# Side-chain changes in a minibinder against a Panacibacter PadR family regulator

The starting design was a helical minibinder of 89 residues, modelled against a PadR family transcriptional regulator from Panacibacter.

Target sequence: MDIQNTQSQMRKGVLEFCILSVIRQGEVYPSDIVEQMKSANLQILEGTLYPLLTRLKNAGLLTYRWVESNSGPPRKYFLMTDKGIEFYGELERTWKELADAVHALTQPNHNENETPTLTK

Starting binder sequence: GLKKETKELMRELMIALIMGKSAESFKEILDKYGVNFRKKGKKLTEENIKLLLKYFRQYAKEEEGMDEDEIEEEAKQAEKIFEKILKNQ

Backbone model:
């Protein structure tokens, strides 16, 4: 098994959730997403980001608007729809449960006879 | 639909558009594909722009699933950039 492929698969779901989290904070310009991900050490390529934004827009989870600029090209800002906000809320809950489970199982003193609680 | 190379060109132009890239970046993309939307001498012409926008609209509809209002807005923004290239060359 190729370590690079394994690392890519491990990161995939996290990257998409983080991108949605950035958009959830307020309307964003796509290059701002790339920049924010880079500063968090989760670099994403433009060619990877664009198809994701397109899929989410086509699914009704995102919408966009063009904003004119005095000094440069117009900017296409993305924002979540109400449907997107609901969807994100479900993902956020799932992520919290997963993160808690992963933390519990990967602690240095993990005990195999104890299972982390994934309720409440 | 669109030929493979034309789809790739339109995809790169669409990405450049949504990322807010400069007219220079668009010119570099056009040069990269070696596509003679520009006649001999490698200068963009009004005829080239019309053809580029025709394929861009088709790409937006077929590959991006845009409705007609979205297509017109995207094409208008792309046209502004192509016209800047035309004017500055």
């Amino acid at each position: 098994m190729d370590i690079q492929n394994t690392q890519s698969q491990m990161r995939k779901g996290v990257l998409e959730f983080c991108i949605l989290s950035v958009i959830r904070q307020g309307e964003v310009y796509p290059s701002d997403i790339v920049e924010q991900m880079k500063s968090a050490n989760l670099q994403i390529l433009e060619g990877t980001l664009y198809p994701l934004l397109t899929r989410l827009k086509n699914a009704g989870l995102l919408t966009y608007r063009w904003v004119e600029s005095n000094s440069g090209p117009p900017r296409k800002y993305f924002l979540m729809t109400d449907k997107g906000i609901e969807f994100y809320g479900e993902l956020e809950r799932t992520w919290k449960e997963l993160a808690d489970a992963v933390h519990a199982l990967t602690q240095p003193n993990h005990n195999e006879n104890e299972t982390p609680t994934l309720t409440k | 639909g669109l030929k493979k190379e034309t789809k790739e060109l339109m995809r790169e132009l669409m990405i450049a558009l949504i990322m807010g890239k400069s007219a220079e970046s668009f010119k570099e993309i056009l040069d990269k594909y070696g596509v003679n939307f520009r006649k001999k001498g490698k200068k963009l012409t009004e005829e080239n722009i019309k053809l580029l926008l025709k394929y861009f609209r088709q790409y937006a509809k077929e590959e991006e699933g845009m409705d007609e209002d979205e297509i017109e807005e995207e094409a208008k923004q792309a046209e502004k950039i192509f016209e800047k290239i035309l004017k500055n060359q």

All structures and binding effects described here were computed, and would need confirmation by experiment.

The binder's helix 1 laid M14, I15 and I18 against target Y50 and L17 against target W66, while R11 hydrogen-bonded to the backbone of target G47. Binder M19 rested on target P30, S31 and E46, the backbone of M19 and G20 bonded to target Y29, and K21 paired with target E46. From helix 3, binder E64 reached target Y50 and N58. Helix 4 gathered E73, E74 and Q77 around the target's strand residue W66, and its E70, E74 and K80 formed salt bridges with target K57, K76 and E68, respectively.

Each design below changed the binder of the parent, meaning the best design up to that point.

## 1. E64→T, E70→W, E74→F and Q77→Y

The predicted consequence of E64→T, E70→W, E74→F and Q77→Y was weakened binding. No reliable pose emerged, so the new contacts could not be read. The changes removed acids that had bonded to target Y50, K57, W66 and K76 and crowded helix 4 with aromatic rings. Either could have contributed, and the starting design remained the parent.

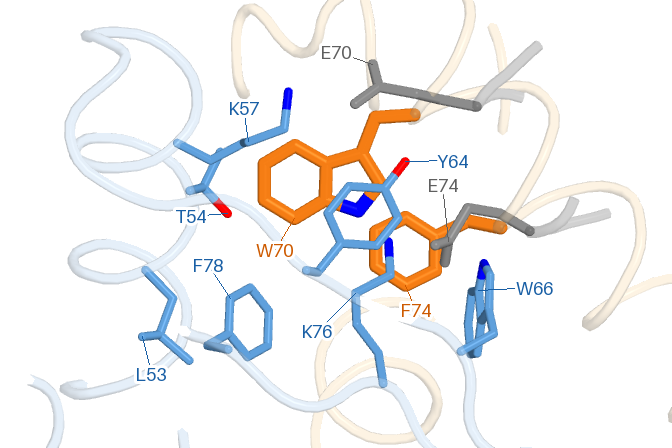
Binder E70→W and E74→F near target K57, Y64, W66 and K76, with old side chains gray, new ones orange and target residues blue. In every panel, a dashed line is a polar contact in that particular model; the description keeps to bonds found in a majority of the models.

## 2. R11→S

For the R11→S variant, computed affinity fell relative to the parent. Arginine had reached from helix 1 to the backbone of target G47, whereas serine held no lasting contact, probably because it was too short. New packing of binder I15 on target E46 did not compensate, and the change was dropped.

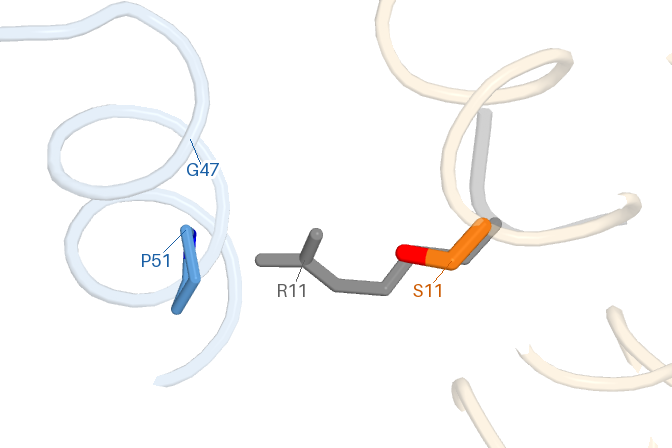
Binder R11→S beside target G47 and P51.

## 3. Q77→M

Judged against the parent, Q77→M conferred greatly improved binding in the prediction. Glutamine in helix 4 had lain on target W66 and P74. Methionine kept that packing and extended it to target E68, and binder I81 settled onto P74, although binder M19 lost its backbone bond to target Y29. A flexible, nonpolar chain plausibly suited the tryptophan and proline rings better than an amide, which is costly to strip of water. This design became the parent.

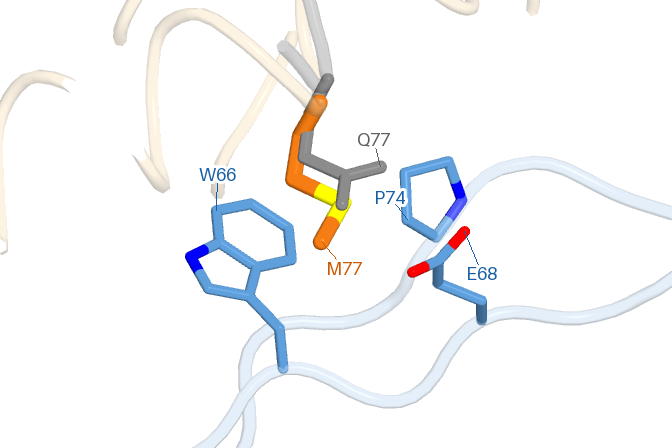
Binder Q77→M among target W66, E68 and P74.

## 4. M14→K

With M14→K, the binder was predicted to be about as tight as the parent. Lysine packed on target Y50 as methionine had, presumably through the hydrocarbon part of its chain. Hydrogen bonds appeared from the binder's M19 and G20 backbone to target Y29 and from binder E70 to target Y64, while that from binder E74 to target W66 disappeared. The parent was retained.

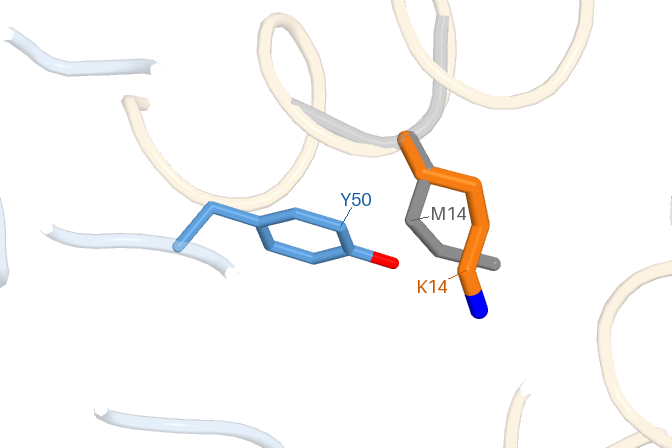
Binder M14→K against target Y50.

## 5. E28→K

In comparison to the parent, the binder carrying E28→K showed essentially no change in predicted affinity. Neither side chain at this helix 2 position engaged the target, which probably explains why reversing the charge mattered little. A salt bridge formed elsewhere, between binder K76 and target E68, but the change was not kept.

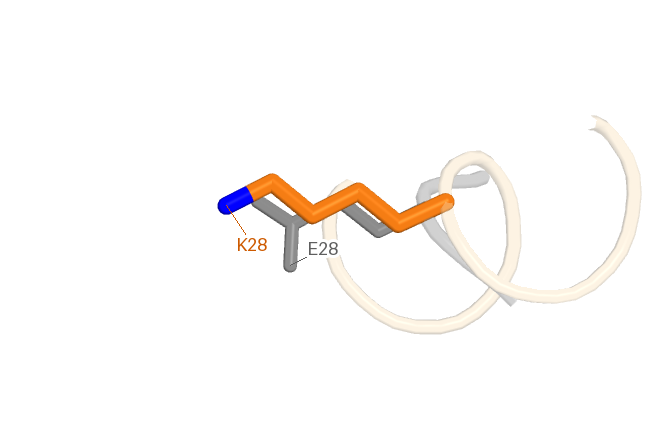
Binder E28→K, with no target residue near enough to be drawn.

## 6. E64→S, E73→F, E74→T and M77→L

Together, E64→S, E73→F, E74→T and M77→L greatly weakened predicted binding. The binder could not be placed with confidence. In the parent, binder E64 had hydrogen-bonded to target Y50 and T54, and the other changed residues had all packed on target W66. Shortening the acids at 64 and 74 while reshaping the cover over W66 may have been too disruptive, but no single change could be blamed. The set was discarded.

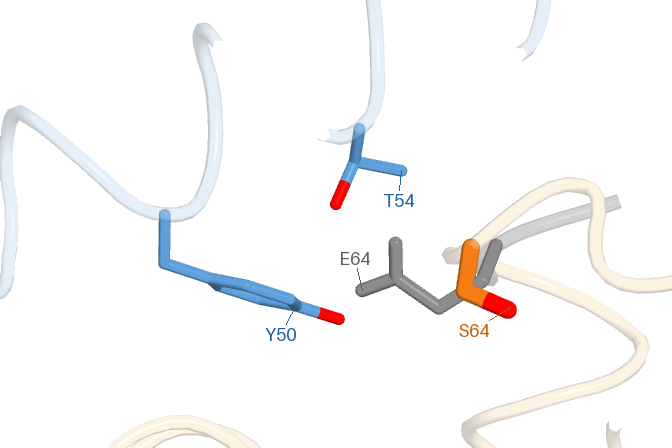
Binder E64→S near target Y50 and T54.

## 7. M19→N, K21→E and M77→K

For the variant with M19→N, K21→E and M77→K, expected affinity fell far below the parent's. Its position on the target was uncertain. Polar residues replaced the methionines that had covered target P30, S31 and E46 on one side and W66, E68 and P74 on the other. The loop change also put an acid where binder K21 had paired with target E46, possibly turning attraction into repulsion. None was carried forward.

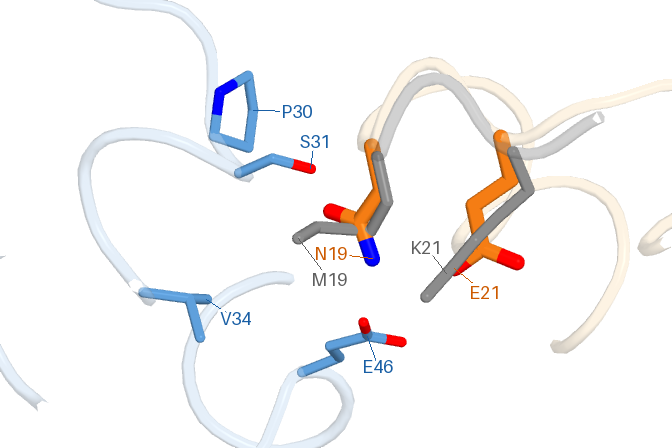
Binder M19→N and K21→E, laid onto the parent's pose, near target P30, S31, V34 and E46.

## 8. R11→K, K21→R, M77→L and I81→F

Judged against the parent, R11→K, K21→R, M77→L and I81→F conferred sharply diminished binding in the model. No dependable pose was found, although each change preserved charge or nonpolar character. Branched leucine and bulky phenylalanine may have fitted poorly around target P74, and the exchanged basic residues may have missed target G47 and E46. The cause remained unresolved, and the parent stood.

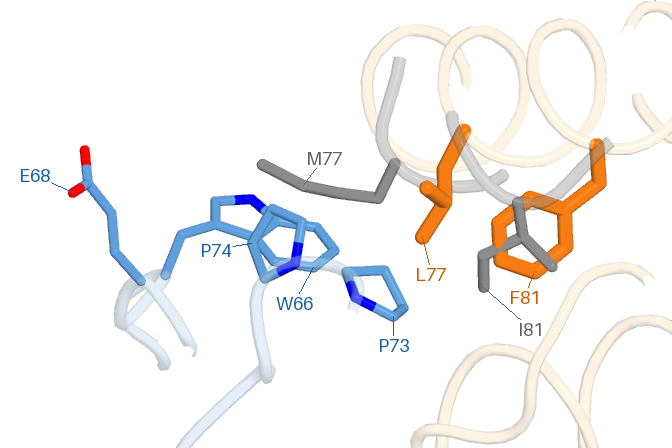
Binder M77→L and I81→F near target W66, E68, P73 and P74.

## 9. M14→D, L17→I, E64→K and E74→Q

The design combining M14→D, L17→I, E64→K and E74→Q was predicted to be a much looser binder than the parent. It lacked a trustworthy pose. Around target Y50, it shortened a packing side chain to a small acid and reversed the charge of a hydrogen-bond partner. It also reshaped a contact with target W66 and removed the charge that had paired with target K76. These effects could not be separated, and the design was set aside.

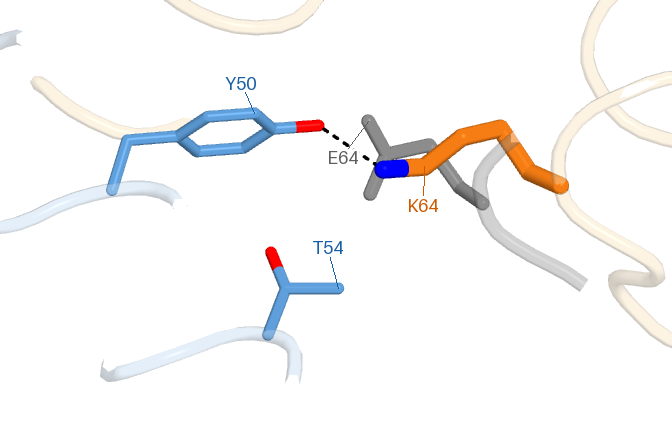
Binder E64→K near target Y50 and T54.

## 10. M14→K, K39→F and E73→D

In comparison to the parent, the binder carrying M14→K, K39→F and E73→D showed a gain in predicted affinity. Binder K14 still lay on target Y50, and loop position 39 stayed clear of the target. The shorter acid at 73 shifted from target W66 to Y64, where it both packed and hydrogen-bonded. Binder D67 gained a salt bridge to target K57 and the M19 and G20 backbone bonded to target Y29, while binder E74 lost its hydrogen bond to W66.

Because M14→K alone had been neutral, D73 was a plausible contributor, but it was not tested separately. All three changes passed into the new parent.

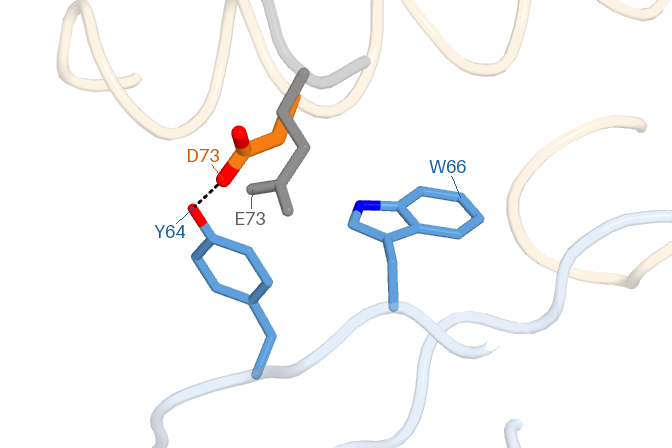
Binder E73→D beside target Y64 and W66.

## 11. E64→D

The computed consequence of E64→D was preserved binding. Aspartate in helix 3 kept the hydrogen bond and packing with target Y50 and the backbone bond to target N58, and added packing on target T54. Elsewhere, salt bridges from binder D67 to target K57 and from binder E70 to target K76 were lost, as was the packing of binder D73 on target Y64. Either acid appeared to serve here, and the parent kept E64.

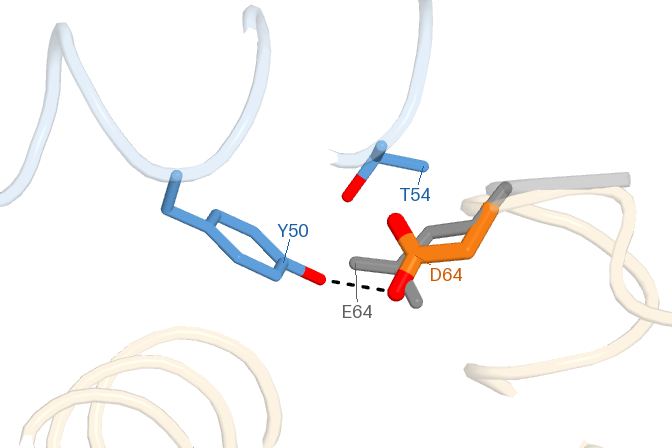
Binder E64→D beside target Y50 and T54.

## 12. I85→V

For the I85→V variant, predicted affinity stayed level with the parent's. This position, late in helix 4, had no steady hold on the target with either residue, so trimming a methyl group presumably cost little. Binder K80 stopped packing on target E68. The change was not adopted.

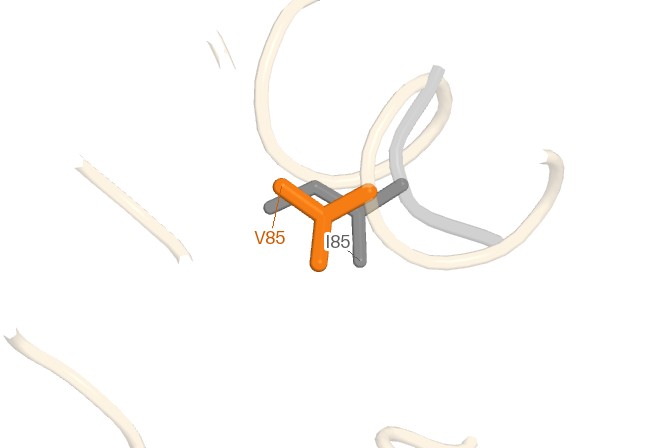
Binder I85→V, with no target residue within drawing range.

## 13. M77→Y

Judged against the parent, M77→Y conferred greatly diminished predicted binding. Tyrosine still packed on target W66, E68 and P74, and even added a hydrogen bond to E68, so its own contacts did not explain the loss. However, binder D73 gave up its hydrogen bond to target Y64 and leaned on W66, and the D67 and E70 salt bridges to target K57 and K76, respectively, broke. The rigid ring may have displaced helix 4. Methionine was retained.

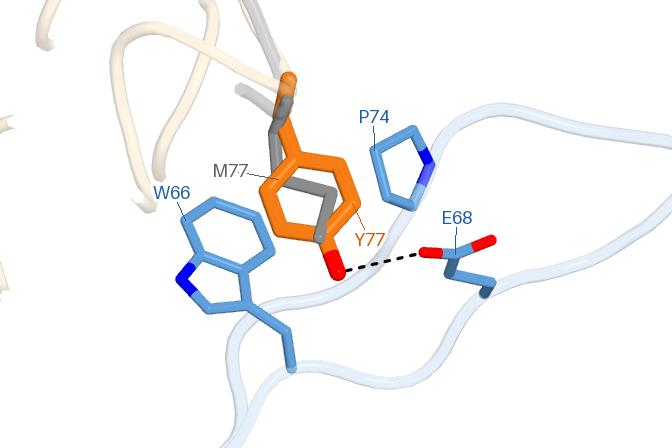
Binder M77→Y among target W66, E68 and P74.

## 14. I15→Y, D67→E and M77→W

With I15→Y, D67→E and M77→W, the binder was expected to be far looser than the parent. Binder Y15 left target Y50 to pack and hydrogen-bond with E46, E67 kept the bridge to target K57 and touched N58, and W77 covered the same residues as methionine. The binder's G65, M66 and D69 gained contacts, but its R11, I18 and M19 lost their holds on target G47, K76 and E46, respectively. The result echoed that of tyrosine at 77, though tryptophan was not isolated. The parent was unchanged.

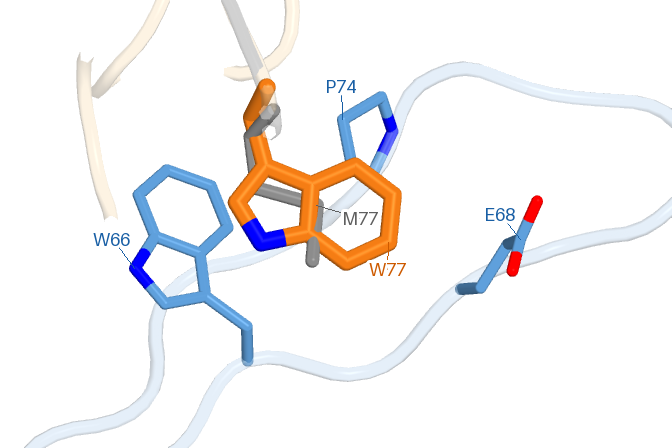
Binder M77→W among target W66, E68 and P74.

## 15. R11→F

In comparison to the parent, the binder carrying R11→F showed about the same computed affinity. Phenylalanine exchanged the hydrogen bond to the target G47 backbone for packing on G47, Y50 and P51. Taken with the serine result, this suggested that the position needed a side chain large enough to reach the target, by either polar or nonpolar contact. The parent kept arginine.

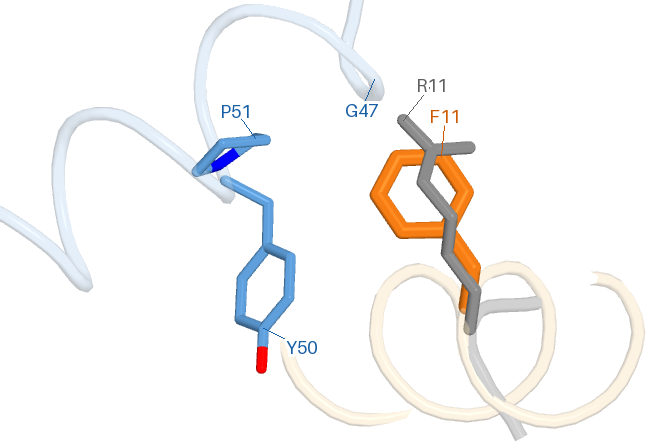
Binder R11→F against target G47, Y50 and P51.

## 16. E64→G, G65→A and E70→Q

The modelled consequence of E64→G, G65→A and E70→Q was weakened binding. Glycine at 64 abandoned target Y50 and N58, although the backbone of binder A65 took up a bond to N58. Binder Q70 still packed on target K57 and Y64 but, being neutral, could not form salt bridges to K57 and K76. Helix 1 also lost contacts through R11, I15 and I18, despite gains by binder D73 and E74. Removing the acids was a likely cause, and the changes were dropped.

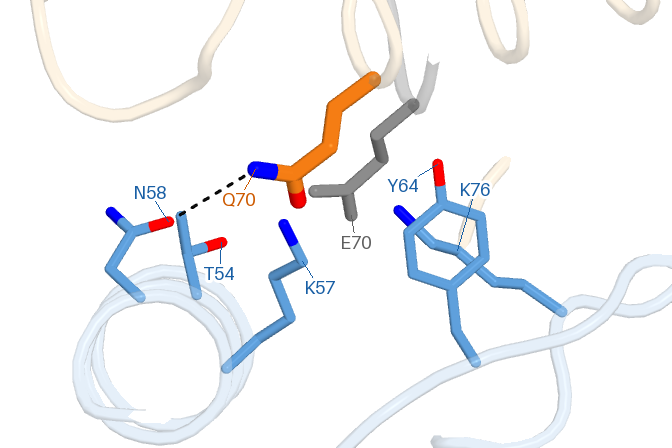
Binder E70→Q near target T54, K57, N58, Y64 and K76.

## 17. E64→D, D73→E and M77→R

For the variant with E64→D, D73→E and M77→R, predicted affinity stayed roughly level. Binder D64 kept its bonds to target Y50 and N58, and E73 bonded to target Y64 while packing on W66. Binder R77 lay along target W66 and P74 and paired with E68, though the D67 and E70 bridges to target K57 and K76, respectively, were lost. In this combination, a long, flexible chain seemed able to stand in for methionine. The parent was retained.

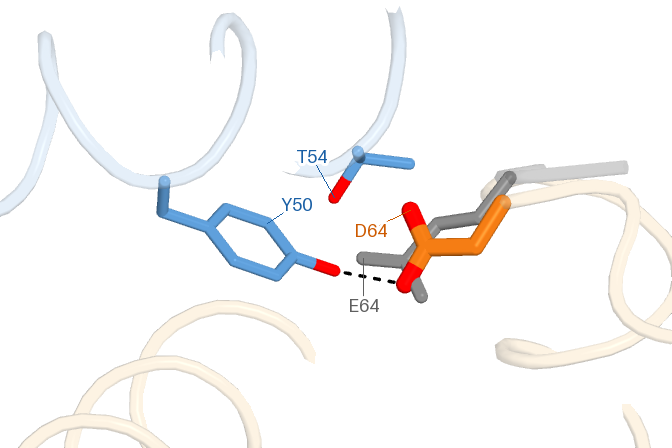
Binder E64→D near target Y50 and T54.

## 18. R11→Y, I18→L, Y59→I and E64→D

Judged against the parent, R11→Y, I18→L, Y59→I and E64→D conferred improved binding in the prediction. Binder Y11 traded the bond to target G47 for packing on Y50. Where I18 had touched target P30 and K76, leucine reached P30, Y50, L53 and F78. Position 59 in helix 3 lost only a glancing contact with Y50, and D64 kept its bonds while adding packing on target T54. Binder K14 gained a hydrogen bond to Y50, I15 packed on target E46 and the E70 backbone bonded to target Y64, while binder E74 released target W66 and K76.

Leucine's fit in this nonpolar patch was an attractive explanation, but only E64→D had been tested alone, with a neutral result. All four changes were kept.

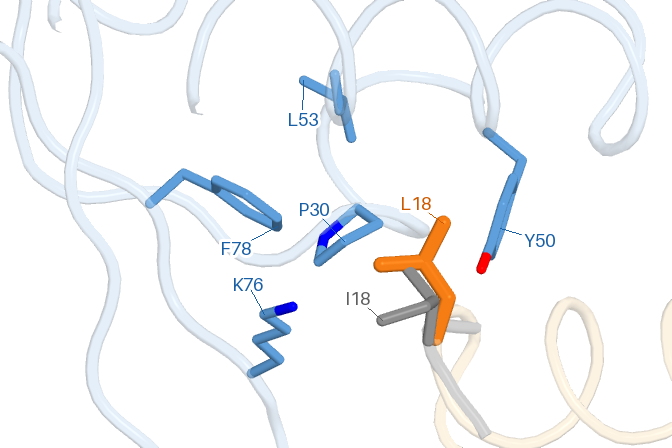
Binder I18→L among target P30, Y50, L53, K76 and F78.

## The best design and what the target favored

Design 18 was the best overall, with a confidently modelled interface and predicted binding far stronger than at the start. It carried R11→Y, M14→K, I18→L, K39→F, Y59→I, E64→D, E73→D and Q77→M.

Final binder sequence: GLKKETKELMYELKIALLMGKSAESFKEILDKYGVNFRFKGKKLTEENIKLLLKYFRQIAKEEDGMDEDEIEDEAKMAEKIFEKILKNQ

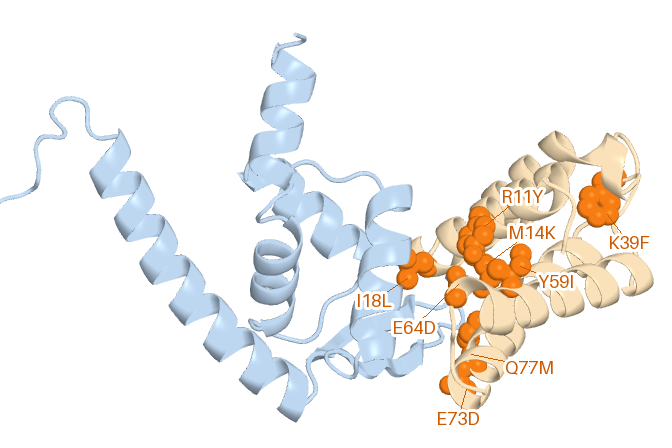
The final complex, with the target pale blue, the binder pale orange and side chains that differ from the start shown as orange spheres.

The predictions favored a binder that enclosed target Y50 and covered target W66. On helix 1, this meant a large residue at 11, methionine or lysine at 14, and aliphatic side chains at 15, 17 and 18, with L18 reaching target L53 and F78. Binder M19 on target P30 and K21 opposite target E46 persisted throughout, though neither was changed alone. Acids suited binder positions 64, 67, 70 and 73, bonding to target Y50 and Y64 and pairing with target K57 and K76. The clearest single gain came from methionine at binder position 77, against target W66, E68 and P74, with K80 and I81 alongside.

The predictions argued against an aromatic ring at 77, a very short side chain at 11 and, less certainly, removal of the interface acids. Changes away from the interface, at 28 and 85, made little difference, and an added hydrogen bond or salt bridge did not by itself ensure better predicted binding.